# Substitutions in a minibinder against a CheW-like protein

The target is a CheW-like domain-containing protein, and the sequence used here may be just one domain of it.

Target sequence: MDQTSLEQASPGSDIARPEKGVRRTRLREFQAQLVQRMQAAQSGTAVSASQLGIMVGHTRYLLELKEAGEIVTVAAMTSVPLTRDWYRGLSNIRGNLTSVVDLARFQGKDITTIDAGSRVVAFAPGLAFNSGLLVSQVFGLRNLSDMEALDDPDDGVRKSWMVKKYKDKDGNVWMALSLSLLVQDQEFLHVGL

Starting minibinder, 63 residues: HVNVDWDDPTISDADKVYQLVHQVARRSRSPAEFRRRLEEELPAGGEPPRVEAALRELIRKLQ

Structure prediction before any mutation:
């Protein structure tokens, strides 16, 4: 039933590519290397708090690898009538129709621009929730052991799925995102207009 | 199979569409299976006209 969590490069992401086929090859090599690193981290051969770094709007998020599935280029999305604009509709990911959510727009930010850096991060099959997040960039793997957990008191507007803030060695602030809590959020489930 | 209360006035037409789509998509292994299952749901005629129109539009888009 569930889609494989392994990502394969999509040729459709090449629309805005530079003029040379060498860049398509480099993109496929990058995506393959990322998938391989995610597989190694998920295998349990390293006891680490490995996270996937993503950009949603202008905010950096960390996503536990056990909650992340495939990372794919953005394919055509079929809108579903009567749904909110942050529910981008259905996309064919490896033959299965998967709901795609613009997480930035869900939070009231600008609609995510689809460009060469945009990706859809599918939810892991273990979540039993057939969806993916449209994100503006994937930064790759991060390790919480290289980060400083921040004291971040509740400011009254924080959602349950925004679990904890961290600071990396470069001073960037990251928000740990829980997909298991996101799929329980009543606003996230209220897709209809 | 699907659990959508078409006559519940507290659930908007839009939420009824999404509830059906979500339940069918979860149980489908391909776009063709998804479309077929949606088509099977429509002949019963119990859904509100606005919901039926939305679902028929979605089916058309998926051809």
């Amino acid at each position: 039933m569930d889609q494989t969590s392994l990502e394969q490069a999509s040729p459709g992401s090449d629309i805005a590519r530079p003029e040379k086929g060498v860049r398509r090859t480099r993109l496929r090599e990058f995506q393959a290397q990322l998938v391989q690193r995610m597989q190694a981290a998920q295998s349990g051969t390293a006891v680490s708090a490995s996270q996937l770094g993503i950009m949603v709007g202008h905010t950096r998020y960390l996503l536990e690898l056990k909650e992340a599935g495939e990372i794919v280029t953005v394919a055509a999305m079929t809108s579903v009538p009567l749904t909110r604009d942050w529910y981008r509709g259905l996309s064919n990911i490896r033959g299965n129709l998967t709901s795609v959510v613009d997480l930035a727009r869900f939070q009231g930010k600008d609609i995510t621009t689809i460009d060469a850096g945009s990706r859809v991060v599918a939810f892991a099959p273990g979540l039993a929730f057939n969806s993916g997040l449209l994100v503006s960039q994937v930064f790759g793997l991060r390790n919480l052991s290289d980060m400083e957990a921040l004291d971040d008191p509740d400011d009254g507007v924080r959602k349950s799925w925004m679990v904890k803030k961290y600071k990396d060695k470069d001073g960037n602030v990251w928000m740990a995102l829980s997909l298991s809590l996101l799929v329980q959020d009543q606003e996230f489930l209220h897709v209809g207009l | 199979h699907v659990n959508v209360d078409w006559d519940d006035p507290t659930i908007s037409d839009a939420d009824k569409v999404y509830q059906l789509v979500h339940q069918v998509a979860r149980r489908s292994r391909s776009p063709a299976e998804f479309r077929r299952r949606l088509e099977e749901e429509l002949p019963a005629g119990g859904e509100p006209p606005r919901v039926e129109a939305a679902l028929r539009e979605l089916i058309r888009k998926l051809q």

The site on the target spans a loop carrying T78, S79, V80, P81 and L82, a strand surface around L90, N92 and L97, and the C-terminal tail from H190 to L193. The binder meets it with three helices. All structures and binding effects described here are predicted by computation, and none is measured in a laboratory. Each trial modifies the reference, the best design so far, and is compared with it.

## Helix contacts across the site

Trial 1 makes A54F and L62E in helix 3 of the starting design. A54 rests against target P81 and L82, and L62 against target T78. Introducing the pair greatly decreases predicted affinity, and the starting design remains the reference. The variant has no reliable bound pose. Phenylalanine may crowd the loop, and glutamate may be a poor substitute for a nonpolar contact, but the effects cannot be separated.

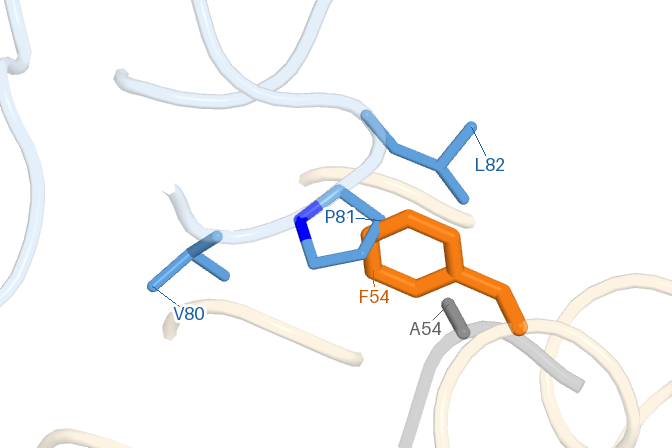
A54F laid onto the earlier design's pose near target V80, P81 and L82, with the old side chain gray, the new one orange and target residues blue. Only one of the repeated predictions is pictured each time, with dashes for its possible hydrogen bonds; only those that persist from model to model count as bonds in the text.

Trial 2 makes D15Y in helix 1, where the aspartate hydrogen bonds to target H190 and the backbone of target G192. For this variant, the computed strength of binding shrinks, and the substitution is dropped. The tyrosine only grazes target L189 and H190. The likely cost is the loss of the carboxylate's hydrogen bonds, with little packing gained in return.

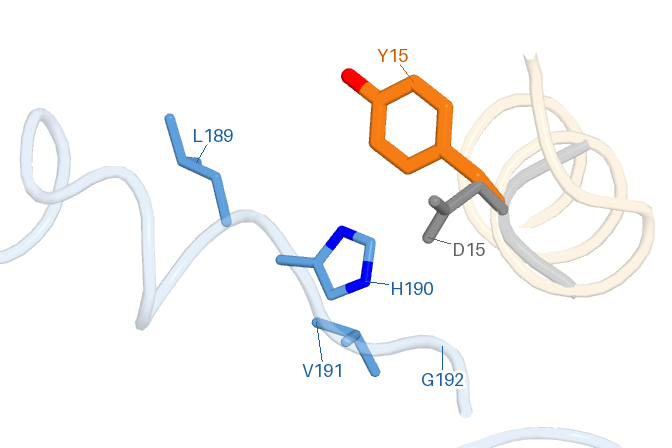
D15Y beside target L189, H190, V191 and G192.

Trial 3 combines F34M in helix 2 with K61T in helix 3. F34 lies against target L90 and L97, while K61 touches target T78 and hydrogen bonds to the side chain and backbone of target S79. Under these substitutions, modelled binding is far worse, and neither is kept. No dependable pose emerges. Methionine may cover the leucines less well than a rigid ring, and threonine may be too short to reach the loop.

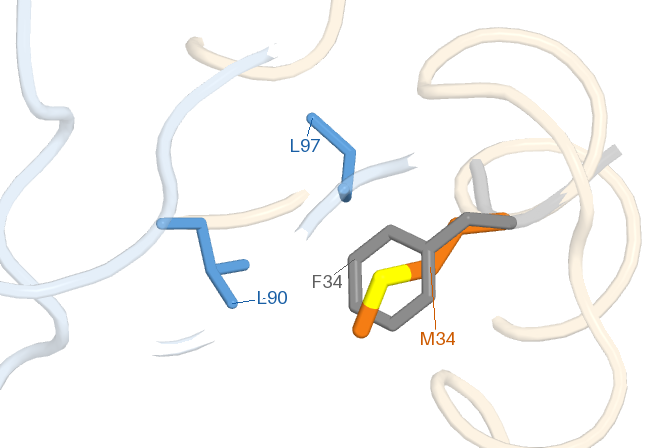
F34M laid onto the earlier design's pose near target L90 and L97.

Trial 4 pairs A14K in helix 1 with L58S in helix 3. A14 nestles among target L82, G192 and L193, and L58 contacts target V80. Adding both should make binding much weaker, so the reference stands. The variant cannot be placed with confidence. A long, charged lysine may not fit between loop and tail, while serine would give up hydrophobic surface.

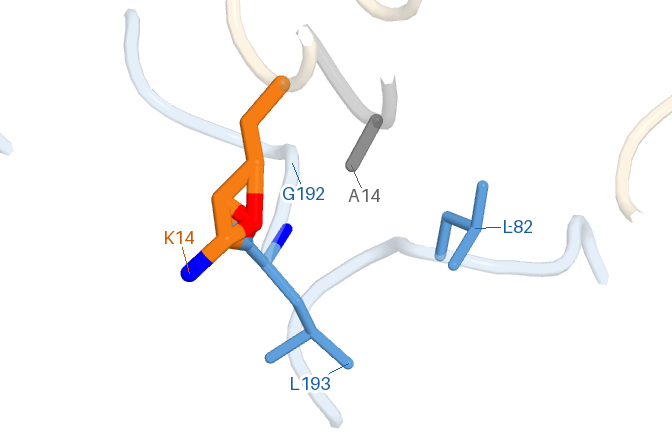
A14K near target L82, G192 and L193.

## The strand surface

Trial 5 makes P31F in helix 2, where the proline contacts target N92 and L97. The binder bearing P31F is predicted to engage the target far more tightly than the reference does, and it becomes the new reference. The phenylalanine keeps both contacts and also reaches target T78, L90 and S91. Elsewhere, binder A25 picks up target L90, and binder L58 moves from target V80 to P81. Binder H22 loses target F129, and binder K61 loses target T78. The gain belongs to this single substitution, probably because the ring covers a partly hydrophobic surface that proline leaves open.

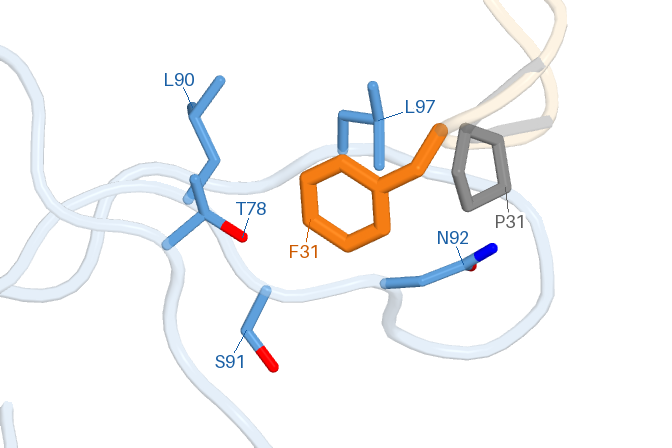
P31F against target T78, L90, S91, N92 and L97, with the old binder laid onto the new pose.

## The C-terminal tail and the neighbouring loop

Trial 6 makes D15E and V17F in helix 1. D15 hydrogen bonds to target H190 and the G192 backbone, while V17 only brushes target V80, P81 and L82. Introducing the pair increases predicted affinity, and both are carried forward. E15 keeps those bonds, adds one to the backbone of target V191, and lies against target H190 and G192. F17 settles onto all three loop residues, though binder A54 loses target P81. Both side chains plausibly benefit from longer reach with similar chemistry, but neither can be credited alone.

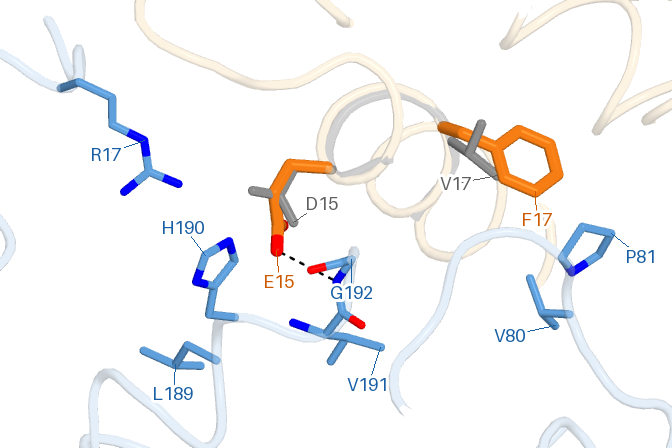
D15E and V17F near target V80, P81 and L189 to G192, with the old binder laid onto the new pose.

Trial 7 makes R50E and K61Q in helix 3. R50 leans on target L82, and K61 hydrogen bonds to the side chain and backbone of target S79. For this variant, the computed strength of binding persists at about the same level, and the reference is retained. E50 scarcely reaches target L82, and Q61 keeps only the side-chain bond. Binder E15 loses its bond to target H190, and binder F17 loses target V80. These losses may be offset as binder S12 bonds to the target L193 backbone and binder A54 regains target P81.

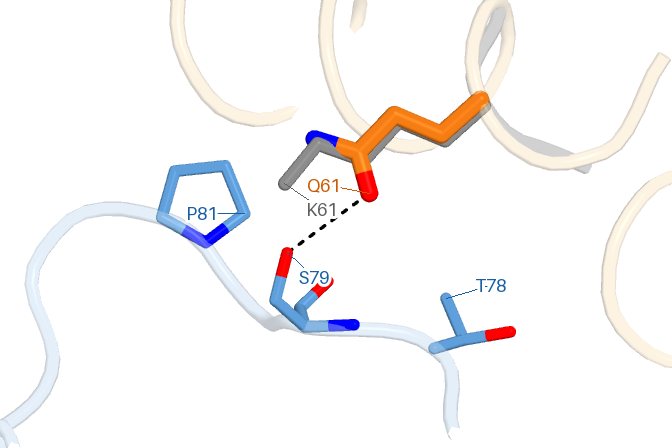
K61Q beside target T78, S79 and P81.

Trial 8 makes A14G and Y18V in helix 1. A14 contacts target L82, G192 and L193, and Y18 lies against target Y87 and V191. Under these substitutions, predicted binding is better, and the variant becomes the reference. The pose shifts: G14 forms a backbone-to-backbone hydrogen bond with target L193, and V18 keeps target V191. Binder S12 also bonds to the target L193 backbone, binder H22 bonds to target Y87, and binder A54 regains target P81, while binder E15 loses its bond to target H190. Less bulk at one or both positions may let helix 1 sit where new hydrogen bonds can form.

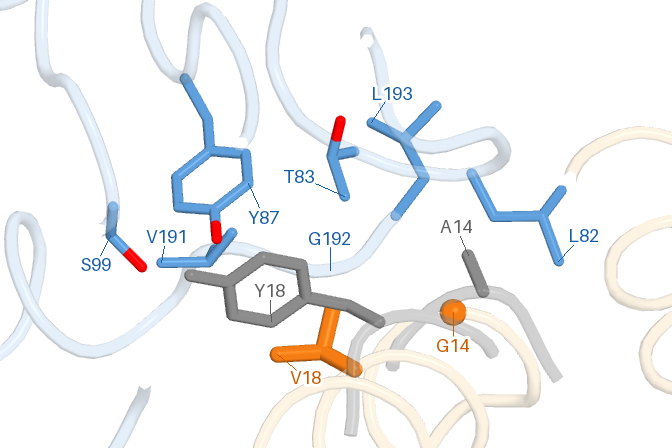
Y18V and A14G near target L82, Y87, V191, G192 and L193.

Trial 9 combines E15I with A54K. E15 rests on the target's tail and bonds to its backbone at V191 and G192, and A54 touches target P81 and L82. Adding the pair should make binding much weaker, and it is set aside. There is no trustworthy pose to inspect. An isoleucine side chain cannot form the glutamate's hydrogen bonds, and lysine would bring bulk and charge to a nonpolar contact, so either could be responsible.

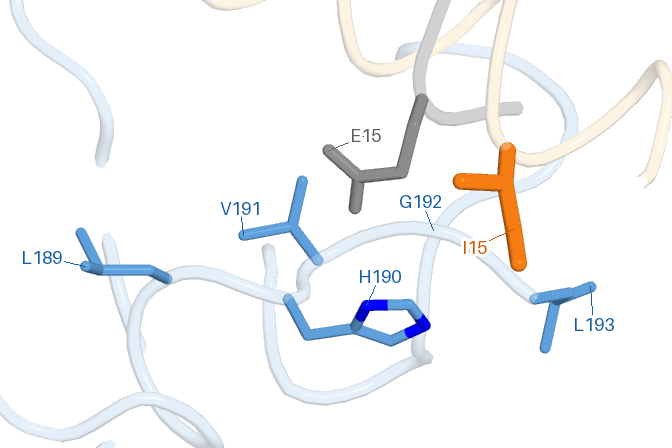
E15I beside target L189 to L193.

## Helices 1 and 2 against the strands and loops

Trial 10 makes H22E in helix 1 and F31Y in helix 2. H22 hydrogen bonds to target Y87 and S99, and F31 covers target T78, L90, S91, N92 and L97. The binder bearing both is expected to engage the target less tightly than the reference does, and is not kept. In a shifted pose, E22 hardly meets the histidine's partners, and binder R50 leaves target L82. Y31 bonds to the backbone of target L90 but packs only against target L97. Satisfying the hydroxyl may draw the ring off its patch, though the lost histidine bonds could matter as much.

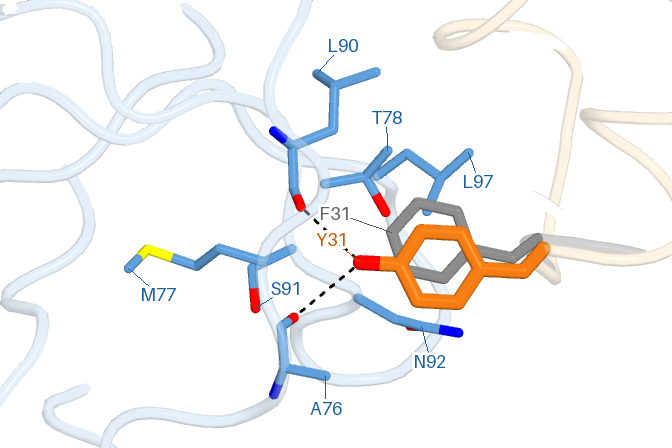
F31Y near target T78, L90, S91, N92 and L97.

Trial 11 makes H22Q and F31P, replacing the same histidine at target Y87 and S99 and the same ring on the strand surface. Introducing them decreases predicted affinity, so the reference holds. Q22 has no stable target contact, P31 just skims target N92, and binder R50 again leaves target L82. The result agrees with trial 5, suggesting that proline covers too little of the strands, although the glutamine may contribute.

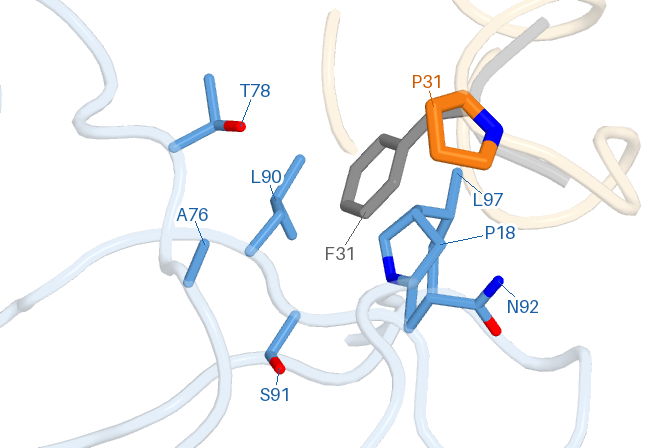
F31P near target T78, L90, N92 and L97.

Trial 12 makes E15K and F17E in helix 1. E15 bonds to the backbone of the target's tail, and F17 sits on target V80, P81 and L82. For this variant, the modelled strength of binding shrinks sharply, and both substitutions are discarded. No convincing pose is found. Lysine cannot accept hydrogen bonds as a carboxylate does, and glutamate would put charge against a hydrophobic loop, so both contacts are probably disrupted.

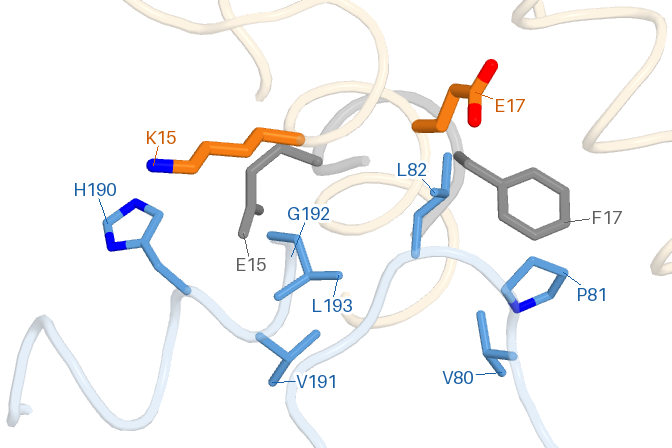
E15K and F17E near target V80 to L82 and H190 to L193.

Trial 13 pairs R26N in helix 1 with F31L. R26 has only glancing contact with target E7, Q8 and S10, whereas F31 spreads across the strand surface. Under this pair, predicted binding is essentially unaffected, and the reference stays. N26 brushes target N130, and L31 packs only against target L97. The reduced contacts do not explain the even result, but it suggests that a sizeable aliphatic side chain can stand in for the ring.

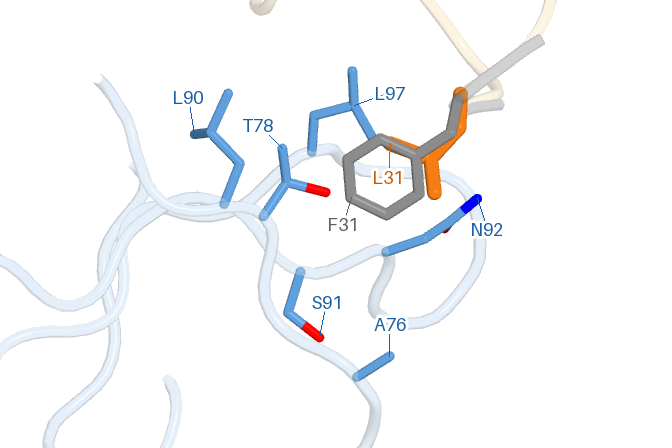
F31L near target T78, L90, S91, N92 and L97.

## The ends of helix 1 and the face of helix 3

Trial 14 makes R27Y at the end of helix 1, where the arginine has no persistent target contact. Adding R27Y should make binding little different, and it is not adopted. The tyrosine finds no steady partner either, and binder R50 loses target L82. The position probably lies outside the interface.

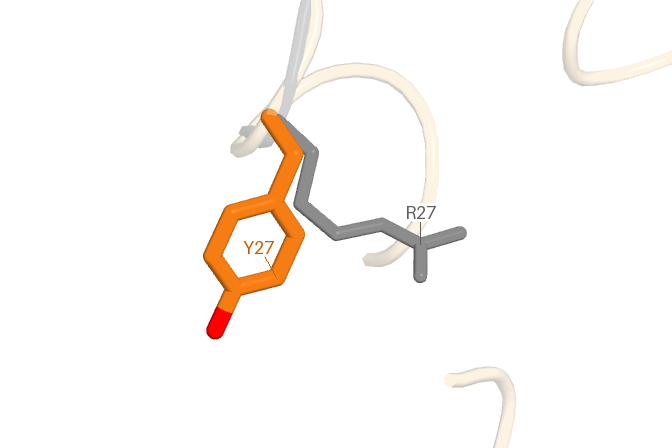
R27Y, with no target residue close enough to be drawn.

Trial 15 combines G14H with A54Y. G14 shares a backbone hydrogen bond with target L193, and A54 contacts target P81 and L82. The binder bearing both is predicted to engage the target far less tightly than the reference does, and is dropped. Its placement is uncertain. Rings at two close-fitting positions may hold the helices away from the loop and tail.

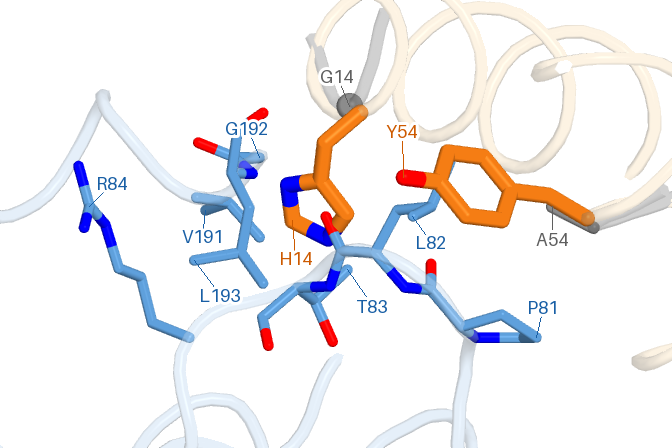
G14H and A54Y laid onto the earlier design's pose near target P81, L82, G192 and L193.

Trial 16 makes A25Y in helix 1 and K61Y in helix 3. A25 touches target L97, and K61 hydrogen bonds to target S79. Introducing the tyrosines greatly decreases computed affinity, and neither is retained. Y25 contacts target S10, L90 and L97 and bonds to the backbone of the last, while Y61 rests on target S79 without hydrogen bonds. Binder V21, F31 and R50 lose target V80, T78 and L82, respectively. The added bulk seems to gain local contacts at the expense of the fit along the loop.

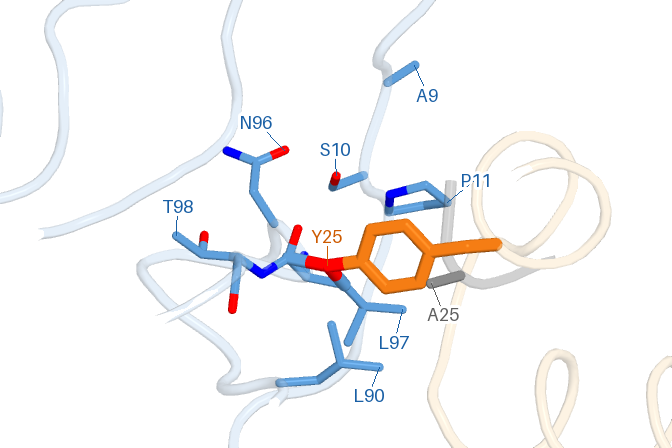
A25Y near target S10, L90 and L97.

Trial 17 pairs G14H with S28Y, in the binder loop after helix 1. G14 bonds to the backbone of target L193, and S28 lightly touches target G95 and L97. For this variant, the predicted strength of binding shrinks greatly, leaving the reference in place. No reliable pose results. G14H is shared with trial 15, which points to crowding at the tail, although it is never tested alone.

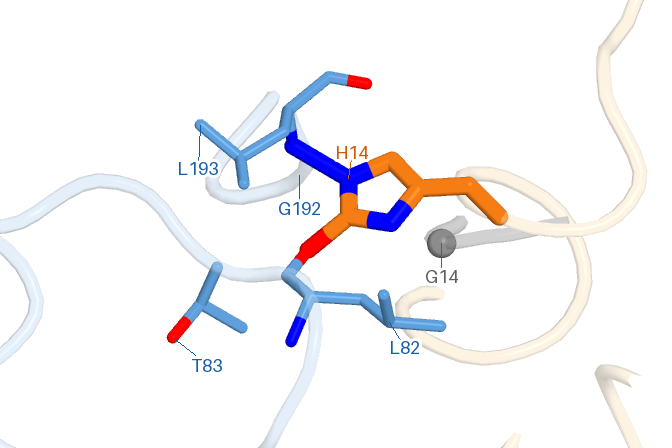
G14H near target L82, T83, G192 and L193.

## The whole interface

The best design overall comes from trial 8 and carries A14G, D15E, V17F, Y18V and P31F. It is predicted to bind far better than the starting design, and its interface is modelled with confidence.

Final sequence: HVNVDWDDPTISDGEKFVQLVHQVARRSRSFAEFRRRLEEELPAGGEPPRVEAALRELIRKLQ

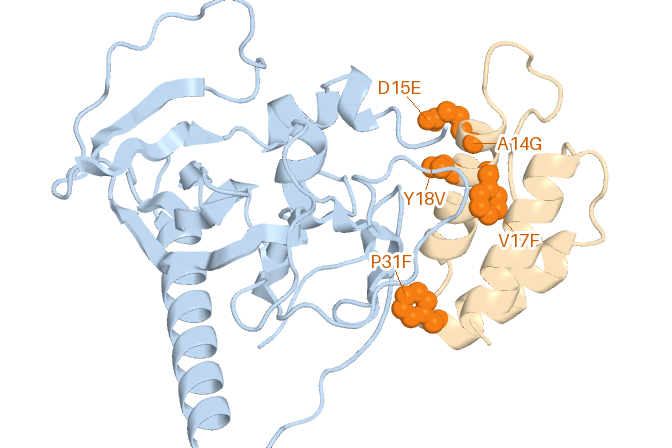
The whole final complex, with the target pale blue, the binder pale orange and side chains that differ from the start as orange spheres.

On the target's strands, the predictions favor a sizeable hydrophobic side chain at binder position 31, alongside binder F34. Phenylalanine has the clearest support, leucine appears tolerated, and variants with proline or tyrosine fare worse. At the target's tail they favor a carboxylate at binder position 15, and on the loop from target V80 to L82, a nonpolar ring at binder position 17.

Like the ring at 17, the remaining preferences rest on paired substitutions and are less certain. The favored binder has glycine at 14, a compact valine at 18 and alanine at 25 and 54. It keeps histidine at 22 for target Y87 and S99, leucines at 58 and 62 against the loop, and lysine or glutamine at 61 to hydrogen bond with target S79. The predictions argue against bulk at binder positions 14, 25 and 54, against charge in place of the nonpolar side chains at 17, 54 and 62, and against removing the carboxylate that holds the tail.